Changing a nanobody against ferritin

The target was ferritin from Bacteroidota: MEMKSKEIVTLKRSLLHDTEKLLNQQIEMEGKSSAYYLSMASWCQMMGYENAAKYLYTHADEERMHMMKIFHYINEAGGHAIQPEITGIRHHFNSLREVFELILEHEIQVTKSINAIVDHAFSAKDFATFSFMQWYVTEQREEETLARRAVELFEIIGEAGVGLWTIDQELGKLHATTASQEA

The starting nanobody, numbered sequentially along its chain, was: QVQLQESGGGLVMTGGSLRLSCAVSGRTDSVVAVAWFRQAPGKEREFVSGMRLSSGWTYSADSVKDRFTISRDKTKNTVYLQMNSLKPEDTAVYYCAARPKRSKGRRNPNDDIAYWGQGTQVTVSS

A model of the two together, with the target as the first chain:
Amino acid sequence: MEMKSKEIVTLKRSLLHDTEKLLNQQIEMEGKSSAYYLSMASWCQMMGYENAAKYLYTHADEERMHMMKIFHYINEAGGHAIQPEITGIRHHFNSLREVFELILEHEIQVTKSINAIVDHAFSAKDFATFSFMQWYVTEQREEETLARRAVELFEIIGEAGVGLWTIDQELGKLHATTASQEA
Amino acid sequence: QVQLQESGGGLVMTGGSLRLSCAVSGRTDSVVAVAWFRQAPGKEREFVSGMRLSSGWTYSADSVKDRFTISRDKTKNTVYLQMNSLKPEDTAVYYCAARPKRSKGRRNPNDDIAYWGQGTQVTVSS
Repeated sequence: MEMKSKEIVTLKRSLLHDTEKLLNQQIEMEGKSSAYYLSMASWCQMMGYENAAKYLYTHADEERMHMMKIFHYINEAGGHAIQPEITGIRHHFNSLREVFELILEHEIQVTKSINAIVDHAFSAKDFATFSFMQWYVTEQREEETLARRAVELFEIIGEAGVGLWTIDQELGKLHATTASQEA
Repeated sequence: QVQLQESGGGLVMTGGSLRLSCAVSGRTDSVVAVAWFRQAPGKEREFVSGMRLSSGWTYSADSVKDRFTISRDKTKNTVYLQMNSLKPEDTAVYYCAARPKRSKGRRNPNDDIAYWGQGTQVTVSS
């Protein structure tokens, strides 16, 4: 019964099942980014890093928008976007510097994931998905750059004395140059 | 092990310019960043402008980013702060600081090591 209902409702589409699977995996990664940055924002606020916390709350919302853009694309292409189970979110950190070093490490992995989807879409001649993903390529270049700049602030300003307070203020001023756009 | 000497301070009229120098000597190959700080009477030391030496990337406080420029002469191991359009509120002792490469691992902020110069006075009169 379920197979027959699925077959009756499922319409023919150009979106490949392998492409849909990769896009759903990217939903999980973007959703995980949002949850991770929210957890970091909460920790920063608890520790009194008020400006870093504000930046990370905003960044968490932006990552959720990135997830939702893929979510809508899959459904509009005749697929089934799947809300993932989010697990493995760390809640405690050793320092403000560690938080931003972890963000940079995470953003590098997101870049690799996006590039893998772009490569697949091009190789499979799925040019609609290839075109859709170009927004992510541009956005991710800016996200990784911003994460690197955040870590570099610790090297330039230093954490001793009033340095950590100064770094917190400057982290609150970091912004991606590209505003999140709804699909 | 890293010594810093600031120079170039002085008295200048509002709207004028000064160029501060920070000569870095000693174990200069261990330094990853140089930054300028300032301290006005009765106030805490505040960040002004800094440079990451390997990439040349610079970062300046909002209050000075349109007026002050940090630069480096690698051949002289000297970092400069070009200060234009000076205002009375820029009056302060200016310090340069050099940060060495940090050890890996967990540590608290008190483990952050920097070498400081003795400072150079900048006075901006109306």

All structures here, and all gains, losses and neutral effects, were computed estimates rather than measurements.

The first mutant was M51A+R99N. The binder's Met51, in CDR2, had grazed target Ile156, while Arg99, in CDR3, had hydrogen-bonded to the backbone of target Ile157 and rested against Gly158. Once these changes were in the sequence, predicted affinity was lower. No reliable bound arrangement emerged, but asparagine may have been too short to reach that backbone. The starting design remained the parent sequence, the one on which further changes were made.

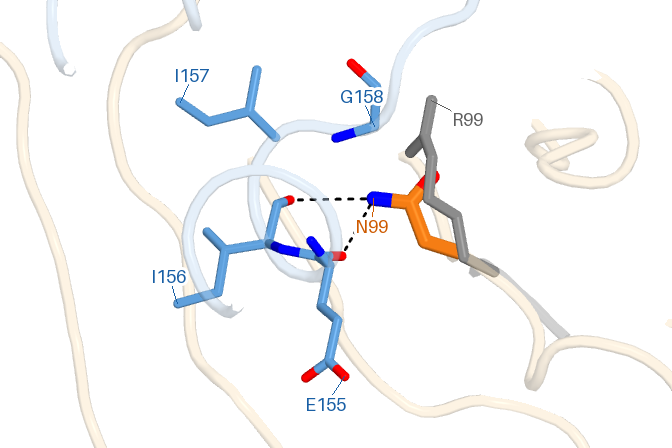
R99N beside target Ile157 and Gly158, with the old side chain gray, the new one orange and target residues blue. Here and below, any dashes link polar atoms that lie close in one sampled model; the text follows the consensus of the predictions, so the two can differ.

P109M+D112E altered CDR3. Pro109 had touched target Glu159, and Asp112 had lain against target Gly158 and Glu159, hydrogen-bonding to the backbone of Glu159 and Ala160. Adding this pair was predicted to make binding weaker. The new contacts were uncertain. Glutamate kept the charge, but its extra carbon may have misaligned the hydrogen bonds.

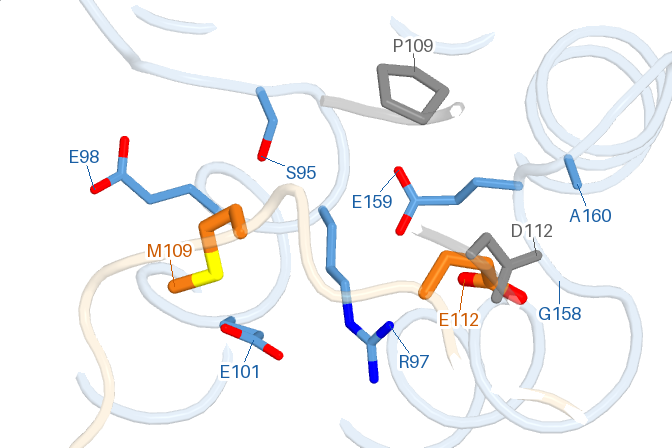
P109M+D112E near target Gly158, Glu159 and Ala160.

A35L+R99S replaced CDR1's Ala35, which had sat against target Ile156, and Arg99, with its bond to the target backbone. It left the nanobody a much weaker predicted binder, with no dependable placement. Leucine may have crowded a close fit while serine fell short of the backbone, though the two effects could not be separated.

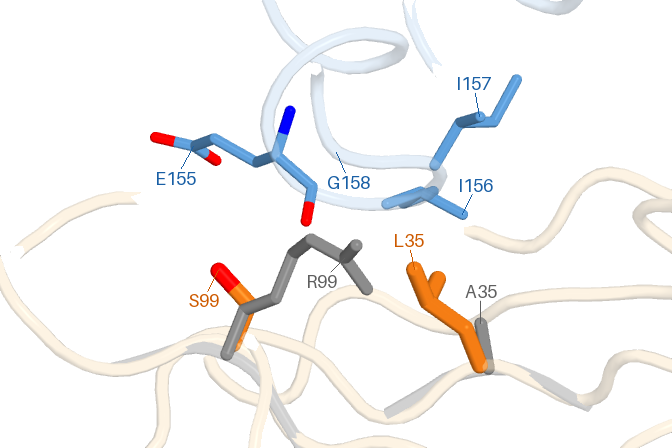
A35L+R99S laid onto the parent's pose, with target Glu155 through Gly158.

In S30D+W57F, CDR1's Ser30 had made no consistent contact, whereas CDR2's Trp57 had covered target Arg149, Glu152, Leu153 and Ile156. When the binder took on these changes, the computed result was essentially no change in binding, and the parent sequence stayed. Asp30 found no steady partner, Phe57 kept all those contacts except target Leu153, and binder Pro109 lost target Glu159. A smaller aromatic ring apparently did most of the same work.

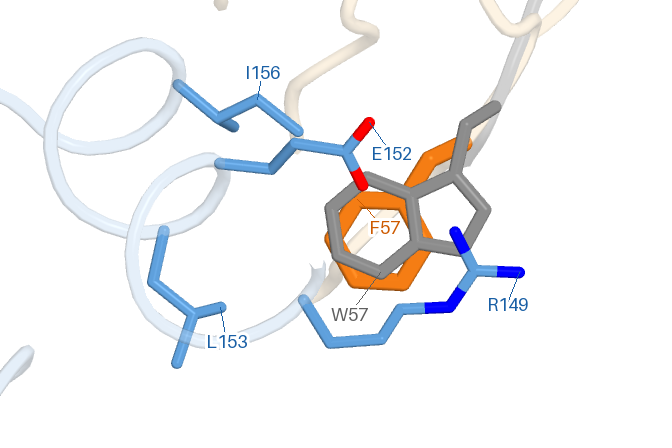
W57F against target Arg149, Glu152, Leu153 and Ile156.

M51A+D112N changed Met51, at the edge of target Ile156, and Asp112, the partner of the target backbone at Glu159 and Ala160. This mutant was predicted to bind far less tightly than the parent sequence and could not be placed with confidence. Backbone NH groups make good partners for a carboxylate, so a neutral amide may have been a poor substitute, although Ala51 could also have contributed.

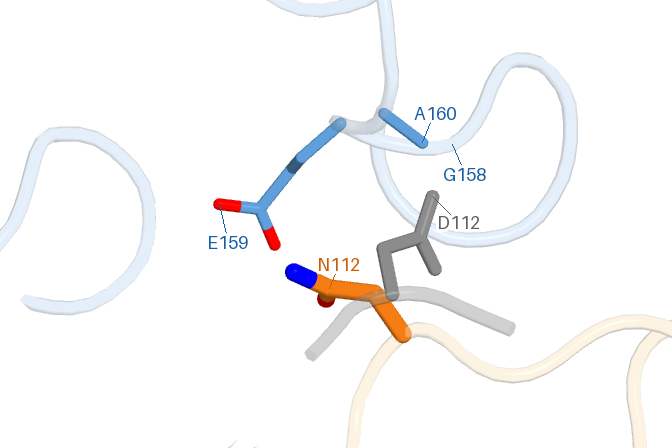
D112N beside target Gly158, Glu159 and Ala160.

Next came R52K+P109S. CDR2's Arg52 had formed a salt bridge with target Glu155 and leaned on Glu152 and Ile156, while Pro109 had met target Glu159. Judged against the parent sequence, the mutant's modelled hold was firmer, and both changes were carried forward. Lys52 kept the salt bridge and lay against target Glu152 and Glu155, and Ser109 still touched target Glu159. A positive charge suited this acidic patch, but such similar contacts did not explain the gain.

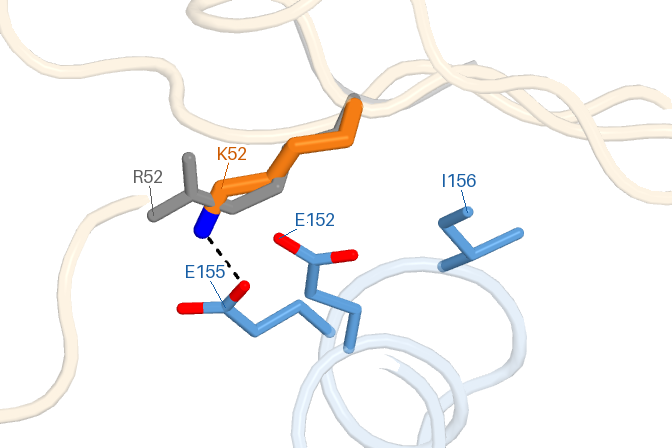
R52K with target Glu152, Glu155 and Ile156.

Y59G+R107G removed two side chains. CDR2's Tyr59 had contacted target Leu153 and Glu170, hydrogen-bonding to the latter, and CDR3's Arg107 had lacked a steady partner. With these changes in place, predicted affinity was lower. Gly59 only brushed target Ile156, and Gly107 skimmed target Ser95, Arg97 and Glu159. Binder Lys104 gained a salt bridge to target Glu105, and binder Gly105 a backbone hydrogen bond to target Glu101, but losing the tyrosine's contacts probably cost more.

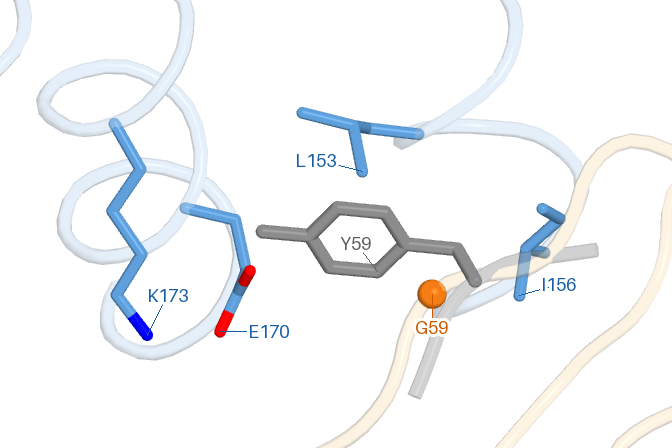
Y59G near target Leu153, Ile156 and Glu170.

Y59N+R107T replaced the same Tyr59, against target Leu153 and Glu170, and the unengaged Arg107. Adding these changes was expected to make binding tighter, and this mutant became the parent sequence. Asn59 preserved the tyrosine's contacts, including the hydrogen bond, and Thr107 reached target Asn94. Binder Trp57 gained target Leu174 and Thr177, and binder Phe47 picked up target Thr166. A compact polar residue at 59 may have let the surfaces settle closer, though neither change was tested alone.

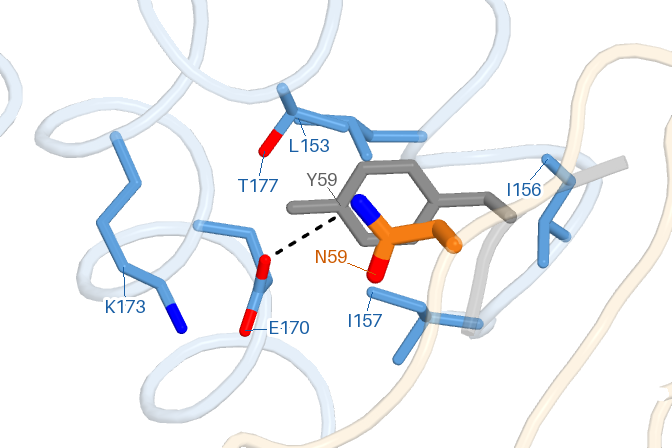
Y59N with target Leu153, Glu170 and Thr177.

K52H+R99I changed Lys52, salt-bridged to target Glu155, and Arg99, which now touched target Glu155 and Gly158 and hydrogen-bonded to the backbone of Ile156 and Ile157. The pair left the nanobody a far weaker binder in the prediction, without a trustworthy pose. Histidine is mostly uncharged at neutral pH and isoleucine's side chain cannot hydrogen-bond, so both polar attachments were plausibly lost.

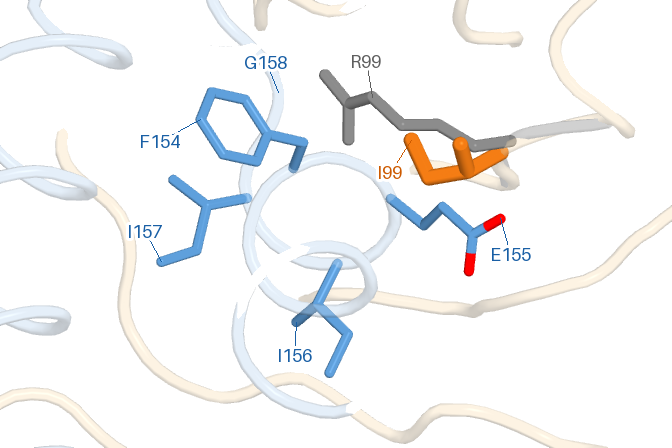
R99I laid onto the parent's pose, with target Phe154 through Gly158.

G50S+T58D lay in CDR2, where Gly50 had lightly touched target Ile156 and the backbone of Thr58 had hydrogen-bonded to target Gln181. The predicted result of taking on these changes was a large loss of binding. No convincing complex was available to explain it. Position 50 may have had no room for a side chain, or the largely acidic target surface may have repelled Asp58.

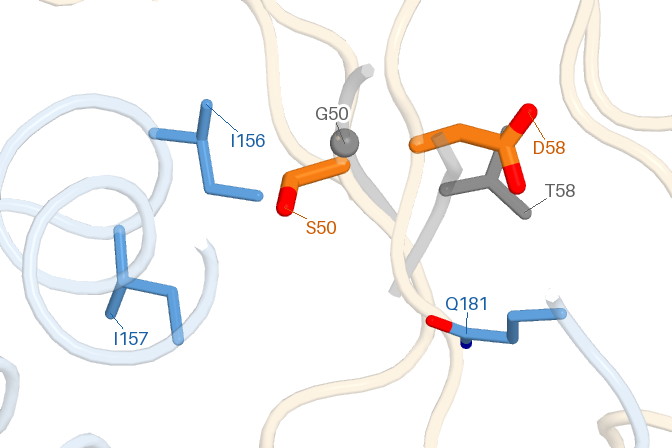
G50S+T58D with target Ile156, Ile157 and Gln181.

V32I+D112L replaced CDR1's Val32, against target Glu155, and Asp112, bonded to the target loop at Glu159 and Ala160. The calculation suggested that this mutant would bind less tightly than the parent sequence. Ile32 still met target Glu155, but Leu112 made no lasting contact. Binder Ala33 lost target Glu155, while binder Arg99 gained a hydrogen bond to that residue's backbone. Releasing the loop seemed the likeliest cost, since leucine has no polar side-chain atoms.

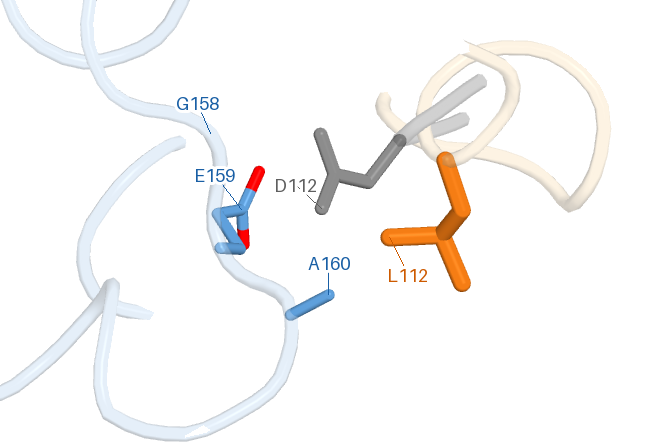
D112L near target Gly158, Glu159 and Ala160.

G50N+D112G changed Gly50, just touching target Ile156, and the loop-binding Asp112. Compared with the parent sequence, its computed hold on ferritin was far looser. Its position on the target was unresolved. Glycine could not supply the carboxylate's hydrogen bonds, and asparagine may have been too bulky at 50, as suspected for serine.

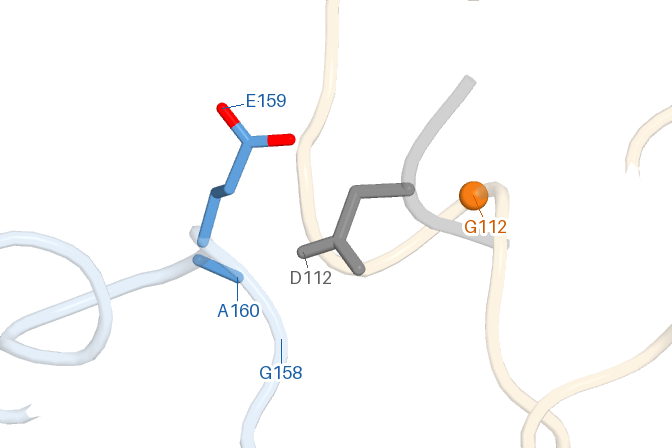
D112G laid onto the parent's pose, with target Gly158 through Ala160.

In S55K+G56D, both CDR2 residues had been peripheral, Ser55 grazing target Arg149 and Glu152, and Gly56 target Gln181. Once the changes were in, predicted affinity was much lower. Lys55 formed a salt bridge with target Glu152 but also approached the positive Arg148, and Asp56 had no stable contact. Binder Trp57 lost target Leu174, Thr177 and Gln181. Glycine permits turns that other residues resist, so replacing it may have displaced the neighbouring tryptophan, with charge repulsion perhaps adding to the cost.

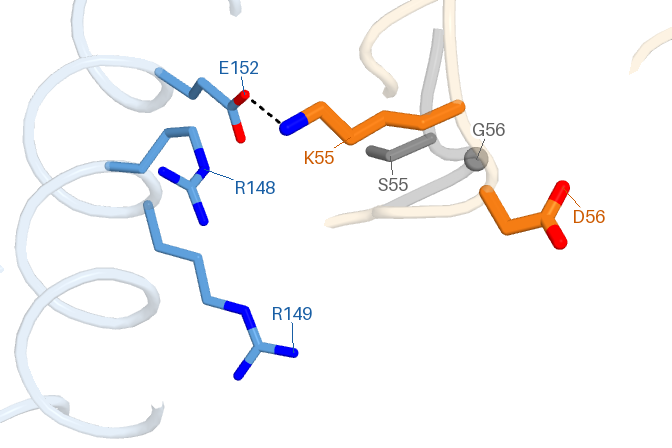
S55K+G56D beside target Arg148, Arg149 and Glu152.

W57E+N59L replaced Trp57, spread across the target's helical surface from Arg149 and Ile156 to Leu174 and Gln181, and Asn59, hydrogen-bonded to target Glu170. Adding them was predicted to weaken binding. Glu57 touched only target Glu152, a like charge. Leu59 contacted target Leu153, Ile156, Ile157 and Glu170 without the hydrogen bond. Binder Thr58 switched its backbone bond from target Gln181 to Arg149, and binder Val32 and Ala33 lost target Glu155. Leucine's extra packing probably could not make up for the missing ring.

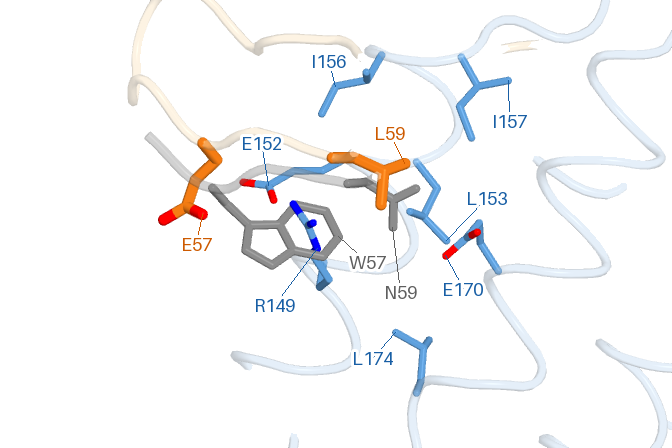
W57E+N59L with target Glu152, Leu153, Ile156 and Glu170.

R99K+R106N changed two CDR3 arginines. Arg99 had held the target backbone at Ile156 and Ile157, and Arg106 had lain along target Glu101, Leu102 and Glu105, salt-bridging to the last. These changes left a much weaker predicted binder. Lys99 sat near the like-charged target Arg97 without the backbone bonds, Asn106 had no steady partner, and binder Val32 and Ala33 lost target Glu155. Charge alone seemed insufficient at 99, although the lost salt bridge at 106 may have mattered as much.

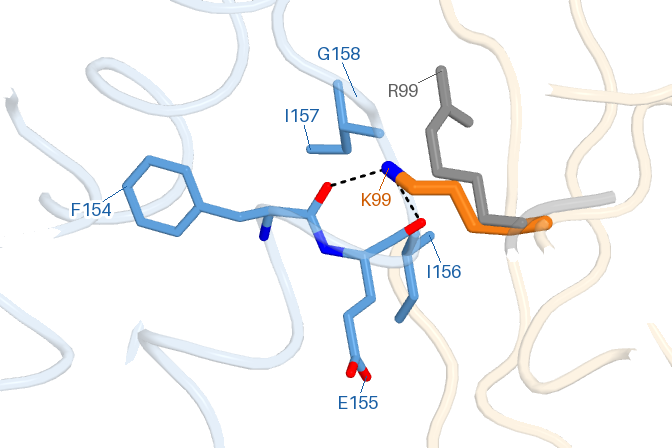
R99K beside target Phe154 through Gly158.

The best design carried R52K+Y59N+R107T+P109S. It was predicted to bind far better than the start, with moderate confidence in its modelled interface: QVQLQESGGGLVMTGGSLRLSCAVSGRTDSVVAVAWFRQAPGKEREFVSGMKLSSGWTNSADSVKDRFTISRDKTKNTVYLQMNSLKPEDTAVYYCAARPKRSKGRTNSNDDIAYWGQGTQVTVSS

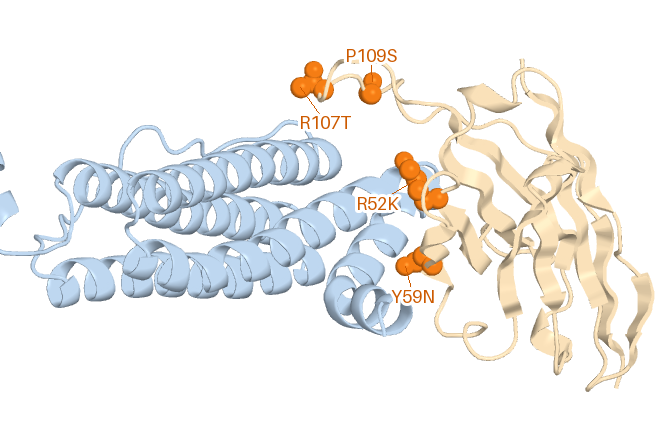
The final complex, with ferritin pale blue, the nanobody pale orange and side chains differing from the start as orange spheres.

The predictions favored a binder that enclosed the target's hydrophobic Ile156 and Ile157 with small Ala33 and Ala35 and aromatic framework residues Phe37 and Phe47, though of these only Ala35 was varied. They also favored an aromatic ring at binder position 57 to cover the adjoining helical surface. Phenylalanine appeared to serve as well as tryptophan, but was tried only before that contact broadened.

Around this centre, the predictions favored precise polar partners: binder Arg99 and Asp112 for the target backbone from Ile156 to Ala160, a positive residue at 52 for target Glu155, a hydrogen-bond donor such as Asn59 for target Glu170, and Arg106 for target Glu105. They argued against replacing binder Arg99 or Asp112 even conservatively, enlarging Ala35, Gly50 or Gly56, or putting acidic side chains at 56 to 58. Because every mutant paired two changes, each of these single-position preferences remained an inference.